# Side-chain swaps in a minibinder for S-adenosylmethionine decarboxylase

The target was S-adenosylmethionine decarboxylase from Actinomycetaceae.

Target sequence: MFTYQSLVFKVHGASHDLLNARATVENTLRSIARQAGLHVVDSVTHLFSPQGISAALLLSESHVAMHTWPEEGGGYITLTTCKPVDEQNVERIEEAIRTAFHAMKVTRKTVDV

Starting binder: GLSEEEEKKQALNMMEKYGLSEEELEPLRKAKNYKDFVLKLAEKMENDPEFRKRVEKIADEEDEEKVEPFYKSYYAYNKYAEKKLKEELEQ

Co-folded model of the target and the binder:
């Protein structure tokens, strides 16, 4: 029986410019996939006017996506997997997100299905 | 939720609870309004890395709904840091 895991990371007090940078958002999502040991098969990115980014990576059996609100200094990332990500890797992912966006804090909720 | 004035008071009380001195807090208490408070806090975080680390610890330890002014101040602090870097590169 497969156990699915869904993680949501909320980004607080981050840089406006980094949250509105396509490369930063896309590179962060690829880094998350790599750290979770997941293979990227496709991607989509939408740039909103006047600002804000929605991006998603389609993974072999799951996905990772981000939505940003640069004017509020925040956003969230959703990661779903068909296997649990161990806590050590979750902590590395949180720190990578915090660093990438110069955030004050990244908070997380996890649902095992 | 809390009004902006209530958020400011809660943030000040929390900083006091965590042992920040009255010398550190007094200029923040004198803020004219919520926006001024947020900006003064951000400026202090930019100019005083030790103070910034103490505020970061509060935000890390407390529930997110209790530390909203700190998040807003950190957002503003990011802008100060970016502006300062741009000015240094222009010299």
């Amino acid at each position: 029986m497969f156990t699915y895991q869904s993680l949501v990371f909320k980004v607080h007090g981050a840089s406006h410019d980094l949250l509105n940078a396509r490369a930063t958002v896309e590179n962060t999502l690829r880094s998350i996939a790599r750290q979770a040991g997941l293979h990227v098969v496709d991607s989509v990115t939408h740039l909103f006017s006047p600002q804000g980014i929605s991006a998603a990576l389609l993974l072999s059996e799951s996905h990772v996506a981000m939505h940003t609100w640069p004017e509020e200094g925040g956003g969230y990332i959703t990661l779903t997997t068909c296997k649990p990500v161990d806590e050590q890797n979750v902590e590395r992912i949180e720190e990578a997100i915090r660093t990438a966006f110069h955030a004050m804090k990244v908070t997380r909720k996890t649902v095992d299905v | 939720g809390l009004s902006e004035e209530e958020e400011k008071k809660q943030a000040l009380n929390m900083m006091e609870k965590y042992g920040l001195s009255e010398e550190e807090l007094e200029p923040l208490r004198k803020a004219k309004n919520y926006k001024d408070f947020v900006l003064k806090l951000a400026e202090k975080m930019e100019n005083d890395p030790e103070f910034r680390k103490r505020v970061e610890k509060i935000a890390d330890e407390e529930d997110e709904e209790k530390v909203e002014p700190f998040y807003k101040s950190y957002y503003a602090y990011n802008k100060y840091a970016e502006k300062k870097l741009k000015e240094e590169l222009e010299q």

All structures and binding outcomes were predicted from models of the complex, not measured.

## Round 1: E64D, Y75F, N78V

Binder E64 formed a salt bridge with target K10 and hydrogen-bonded to H12 and T107. Binder Y75 and N78 hydrogen-bonded to the target backbone, Y75 at P70 and N78 at G13 and H102. In the model, the swaps appeared to compromise binding severely. No reliable pose emerged, perhaps because the acid was shortened and both backbone-binding side chains lost their polar groups.

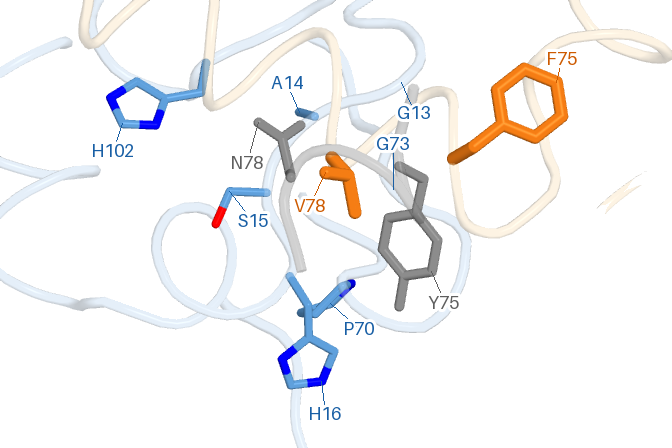
Y75F and N78V overlaid on the earlier pose near target G13, P70 and H102, with old side chains gray, new ones orange and target residues blue. Each close-up shows one of several predicted models, with close polar atoms joined by dashes; the text follows the consensus of the predictions, so the two can differ.

## Round 2: A59S, Y71I

Binder A59 and Y71 both rested against target M104, and Y71 also met H12. The swaps produced a large predicted loss in binding, and the model could not place the binder confidently. Polar serine and branched isoleucine may fit methionine less well than alanine and a flat ring.

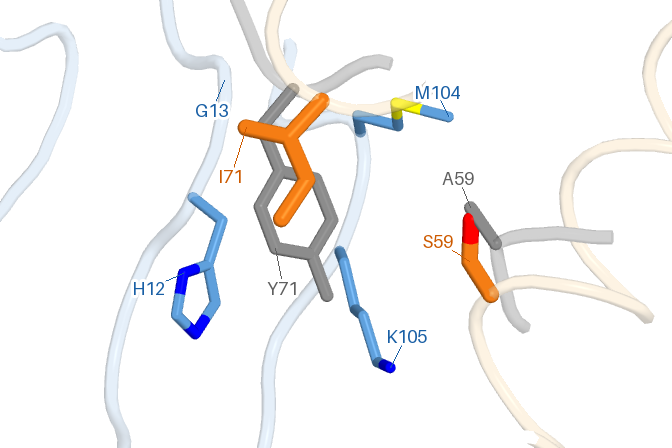
Y71I and A59S near target H12, M104 and K105.

## Round 3: K9E, K30E, Y71F

Binder K9 and K30 had no lasting target contact, while Y71 lay against target H12 and M104. After these swaps, the binder was predicted to bind far more loosely. Its pose was uncertain, so neither the charge reversals nor the missing hydroxyl could be singled out.

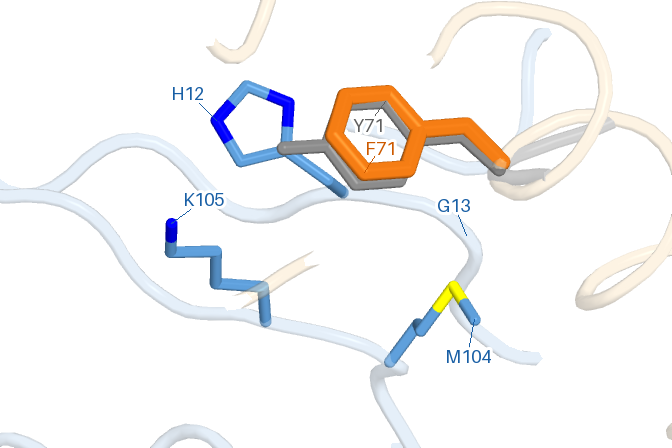
Y71F overlaid on the earlier pose near target H12 and M104.

## Round 4: E64N, Y75L, N78T

Binder E64 paired with target K10, Y75 lay against H16 and G73, and N78 against S15. Predicted binding was much looser than the working design's, with no dependable pose. Asparagine cannot form a salt bridge, and leucine and threonine may have fallen short of the target backbone.

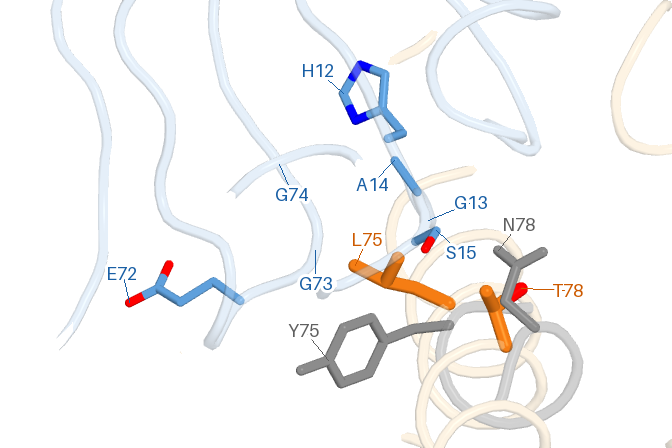
Y75L and N78T overlaid on the earlier pose near target G13, S15 and G73.

## Round 5: M14L, V55A, Y71F

Binder M14 made no stable target contact, V55 grazed target M104, and Y71 touched H12 and M104. The swaps appeared to weaken modelled binding greatly. F71 kept the tyrosine's partners and added target K105, but binder N78 lost its hydrogen bond to target G13. These modest shifts did not clearly explain so large a drop.

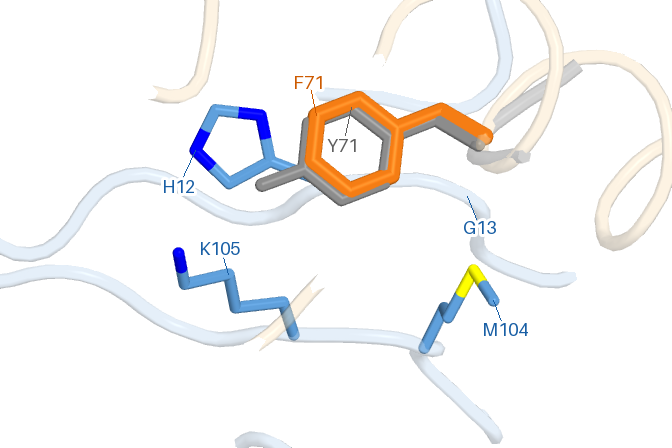
Y71F near target H12, M104 and K105.

## Round 6: E62G, E64V, Y75V

Binder loop residue E62 brushed target K105, while E64 and Y75 made polar contacts with target K10 and P70, respectively. Introduced into the working design, the swaps produced a steep loss in predicted binding and left the pose unresolved. Valine can replace neither polar contact, and glycine may have loosened the loop.

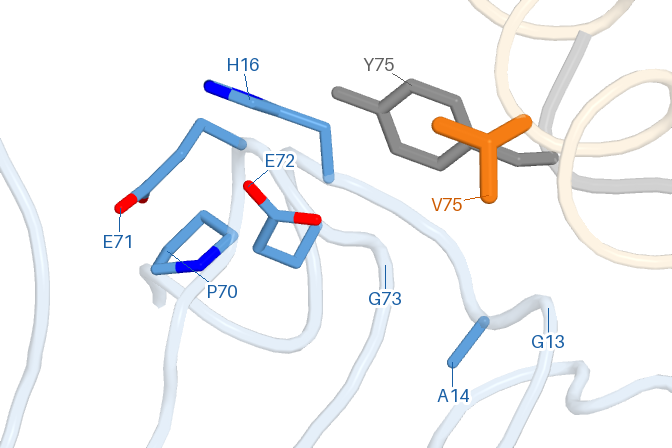
Y75V near target H16, P70 and G73.

## Round 7: E64L, Y71F, Y75Q

Binder E64 and Y71 both touched target H12, and Y75 touched H16. After the swaps, the binder was expected to bind much more loosely, and no convincing complex formed. Losing the charge at 64 and the ring at 75 could each have contributed.

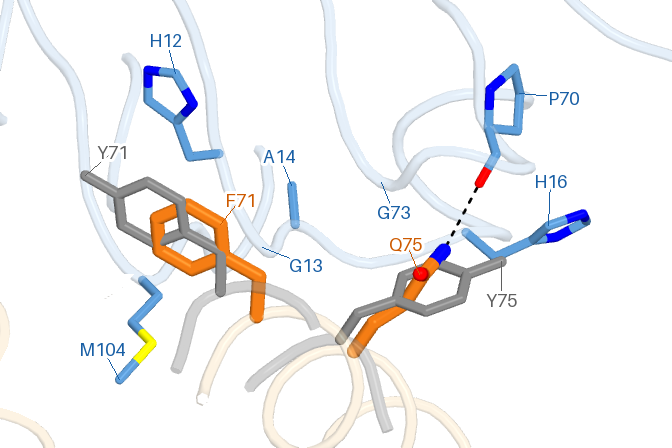
Y75Q and Y71F near target H12, H16 and M104.

## Round 8: V55I, Y75F, E82Y

Binder V55 skimmed target M104, and Y75 hydrogen-bonded to target P70. Binder E82 hydrogen-bonded to target S15, close to the like-charged D17. This variant was computed to be far looser than the working design.

F75 nestled against target G13, H16, E71, E72 and G73, but lacked the hydroxyl to bond with P70. Y82 made no lasting contact, I55 still only skimmed M104, and binder Y74 lost touch with target A103. Broader packing apparently did not offset these losses.

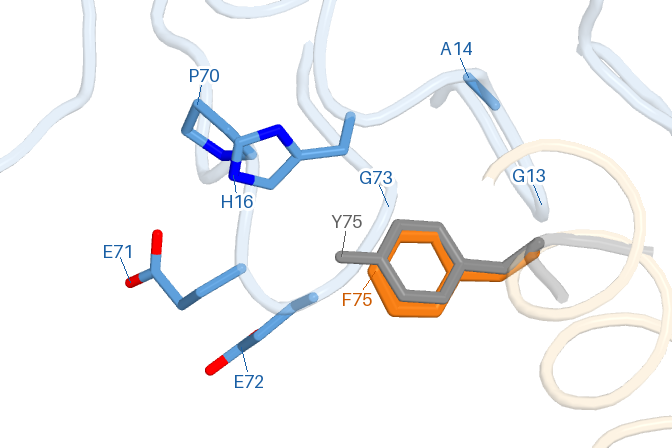
Y75F near target H16, P70, E71, E72 and G73.

## Round 9: E64Q, Y71L, K79S

Binder E64 paired with target K10, Y71 covered H12 and M104, and K79 grazed H16. The swaps appeared to compromise predicted binding heavily, and no pose could be trusted. Glutamine keeps glutamate's length without its charge and leucine has no ring, either of which may have mattered.

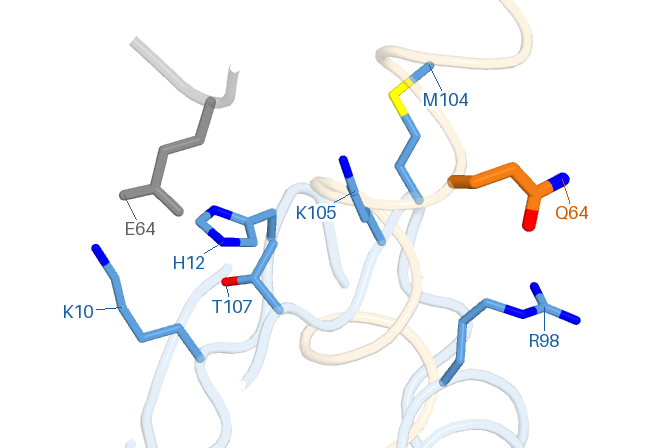
E64Q overlaid on the earlier pose near target K10, H12 and T107.

## Round 10: A59L, Y74K, K79L

Binder A59 and Y74 sat against target M104, Y74 also met A103, and K79 lightly touched H16. The swaps produced a large loss in computed binding, with no settled pose. Leucine may have crowded M104, and lysine put a charge beside nonpolar side chains.

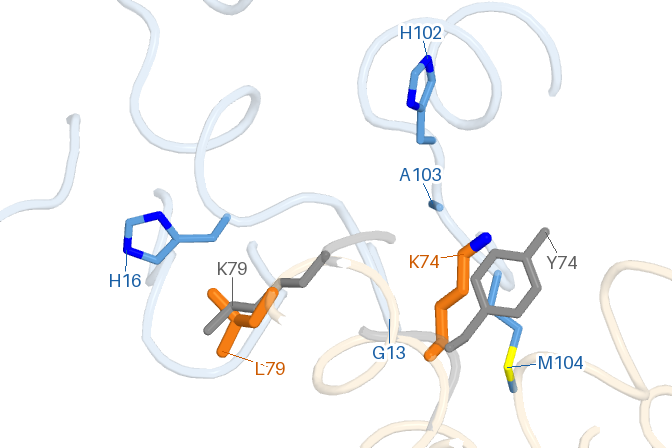
Y74K and K79L near target H16, A103 and M104.

## Round 11: V67L, E68V

Neither binder V67 nor E68 touched the target consistently. After the swaps, the binder was predicted to bind far more loosely. Its placement was unreliable, and the original contacts offered no explanation.

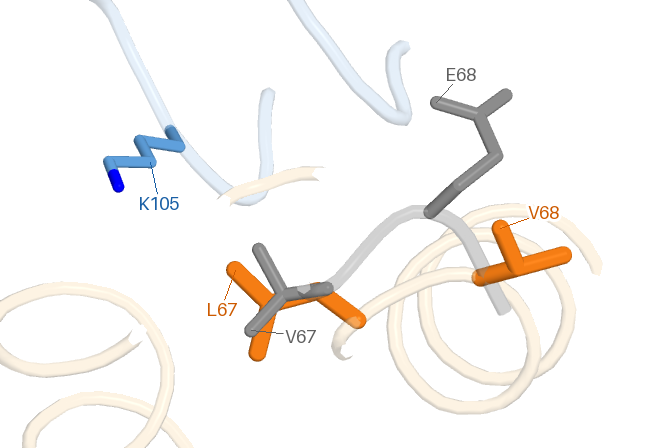
V67L and E68V near target K105.

## Round 12: N13K, V67L, Y71F

Binder N13 and V67 lacked stable target contacts, and Y71 rested on target H12 and M104. Predicted binding was tighter than the working design's, and all three swaps were carried forward.

L67 and F71 both reached target K105, while K13 made no lasting contact. Binder E64 gained packing against target T107 and lost its hydrogen bond to H12. Nonpolar contact along the lysine's carbon chain may have helped. However, V67L and Y71F had each appeared in much weaker variants, so the gain could be assigned only to the combination.

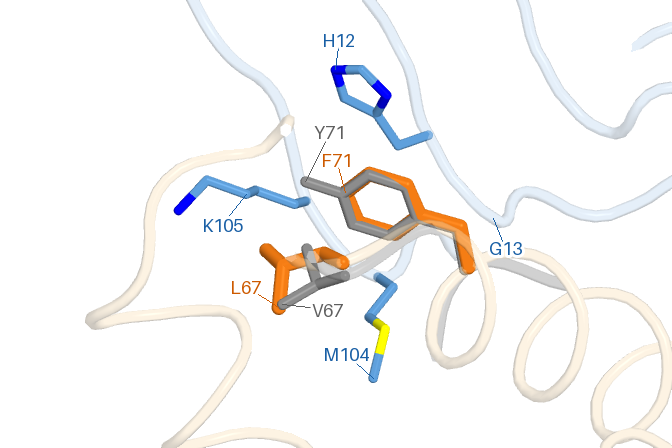
Y71F and V67L near target H12, M104 and K105.

## Round 13: E4K, E46L

Binder E4 and E46, in the first and third helices, had no persistent target contact. The swaps appeared to boost predicted binding and joined the working design. Neither new residue engaged the target, so contacts did not explain the gain. Removing two acids may have acted through overall charge or the binder's own fold.

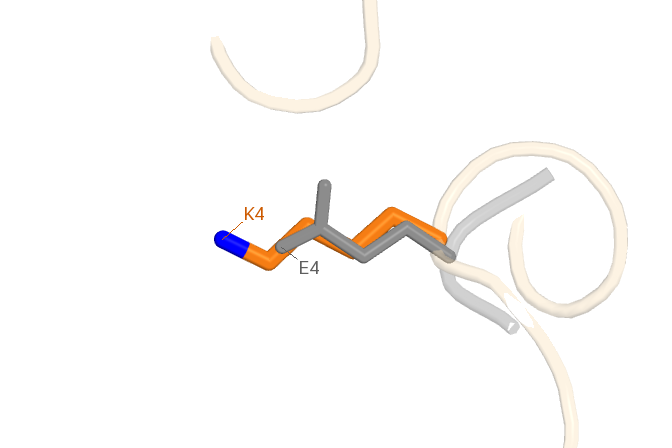
E4K, with no target residue close enough to be drawn.

## Round 14: E62P, Y74F, K86Y

In the working design, binder E62 made a backbone hydrogen bond with target K105, Y74 touched G13, A103 and M104, and K86 had no regular partner. The swaps produced a large predicted loss in binding and an uncertain pose. Proline may have distorted the loop, or the tyrosine hydroxyl may have mattered.

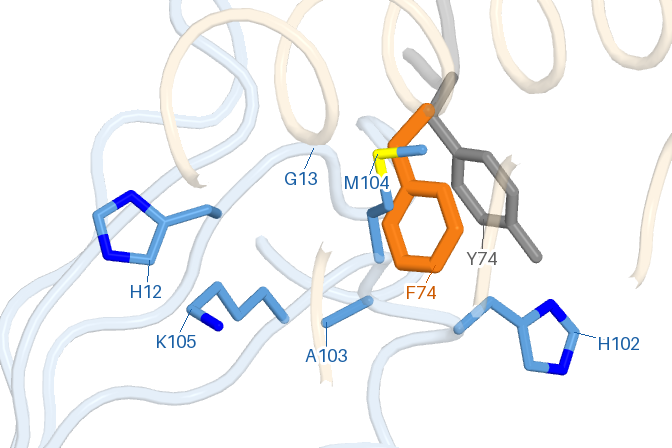
Y74F overlaid on the earlier pose near target G13, A103 and M104.

## Round 15: E64R, F71S, N78H

Binder E64 paired with target K10, F71 lay across H12, M104 and K105, and N78 bonded to the backbone of G13 and H102. After the swaps, the binder was expected to bind far more loosely, with no credible pose. Arginine could repel K10, serine offers little packing surface, and histidine may not reproduce asparagine's bonding geometry.

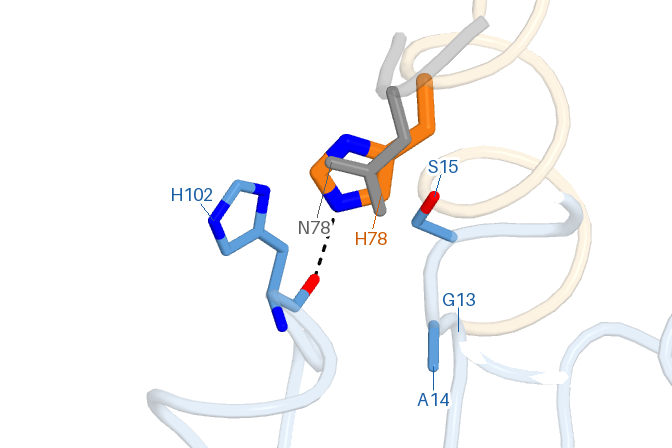
N78H near target G13, S15 and H102.

## Round 16: E62L, Y74F

Binder E62 was linked to target K105 by a backbone hydrogen bond, and Y74 leaned on G13, A103 and M104. Modelled binding was much looser than the working design's, and the pose was undefined. This second loss with Y74F hinted at a role for the hydroxyl, but E62 had changed both times.

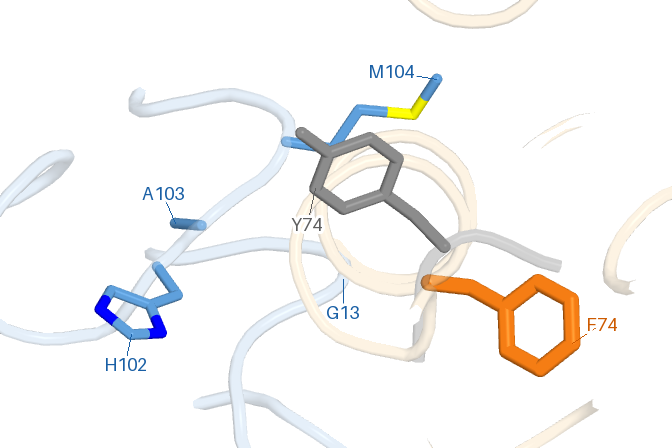
Y74F overlaid on the earlier pose near target G13, A103 and M104.

## Round 17: Y74T, K86R

Binder Y74 covered target G13, A103 and M104, whereas K86 made no sustained contact. The swaps appeared to compromise computed binding severely, leaving no dependable pose. Since K86R was conservative, replacing the broad ring with small threonine was the likelier cause.

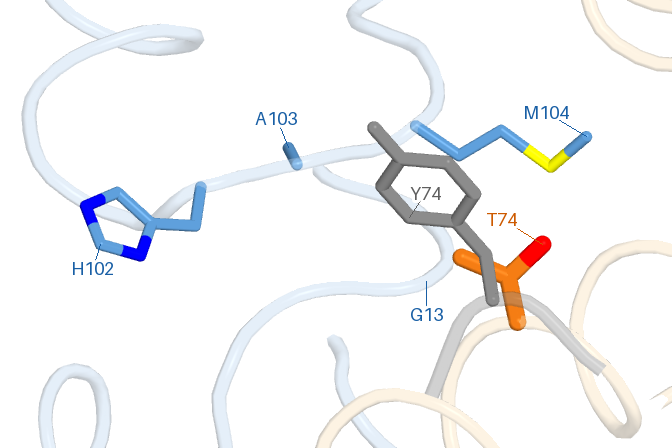
Y74T near target G13, A103 and M104.

## Round 18: L67Q, Y75I, K79M

Binder L67 lay along target K105, and K79 brushed H16. Binder Y75 touched target H16, E72 and G73 and hydrogen-bonded to the backbone of P70 and E71. The swaps produced a steep loss in predicted binding, without a reliable pose. Isoleucine cannot supply those hydrogen bonds, and glutamine may have weakened the nonpolar contact with K105.

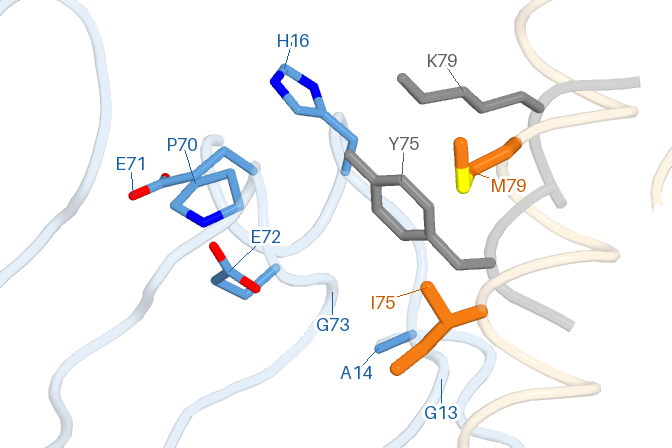
Y75I and K79M overlaid on the earlier pose near target H16, P70 and E71.

## Round 19: D60E, E64I, L67I

Binder D60 made a backbone hydrogen bond with target K105, L67 rested on that lysine, and E64 engaged K10, H12 and T107. After the swaps, the binder was predicted to bind much more loosely and could not be placed confidently. D60E and L67I were conservative, making the lost carboxylate at 64 the leading suspect.

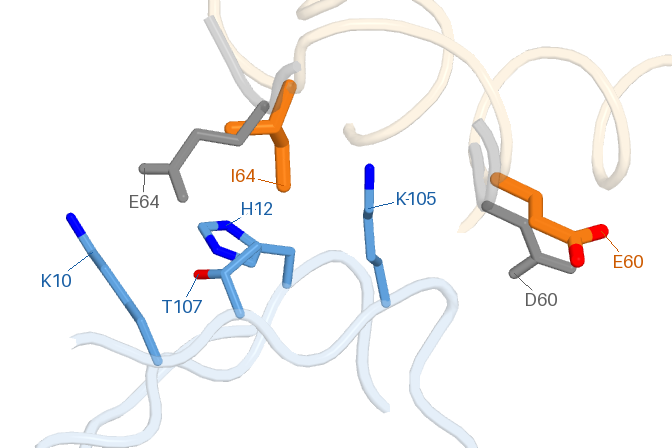
E64I and D60E near target K10, H12, K105 and T107.

## The best design

The design from round 13 was the best overall, carrying E4K, N13K, E46L, V67L and Y71F. Its interface was modelled with confidence, and its predicted binding was far stronger than the starting binder's.

Final binder: GLSKEEEKKQALKMMEKYGLSEEELEPLRKAKNYKDFVLKLAEKMLNDPEFRKRVEKIADEEDEEKLEPFFKSYYAYNKYAEKKLKEELEQ

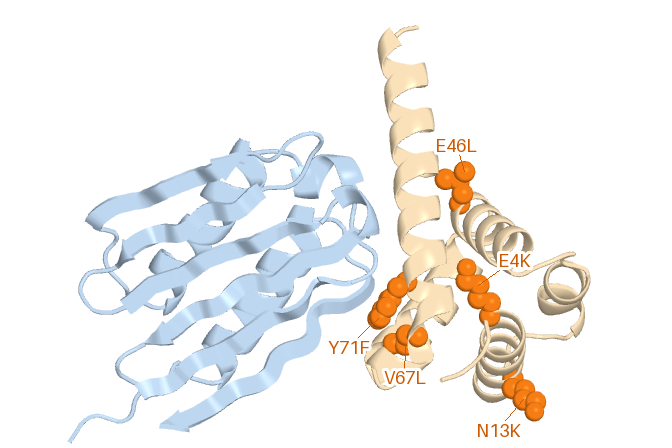
The final complex, with the target pale blue, the binder pale orange and side chains that differ from the start as orange spheres.

## What the predictions favor

Every round combined swaps, so preferences at single positions remain inferences. The predictions favored nonpolar cover over target M104 and K105, supplied by a small A59, leucine at 67 and aromatic rings at binder positions 70, 71 and 74. Binder positions 59, 60 and 62 also held K105 through backbone hydrogen bonds.

Around this patch, the models favored polar groups with suitable reach. Binder E64 supplied a negative charge for target K10 and a hydrogen bond to T107. Binder Y75 reached the target backbone at P70 and E71, N78 reached it at G13 and H102, and E82 bonded to S15.

Every variant that replaced binder E62, E64, Y74, Y75 or N78, or removed the ring at 71, was predicted to bind far worse, even when the replacement was chemically similar. The predictions therefore favor avoiding those changes and keeping the polar contacts intact while extending nonpolar packing toward target K105.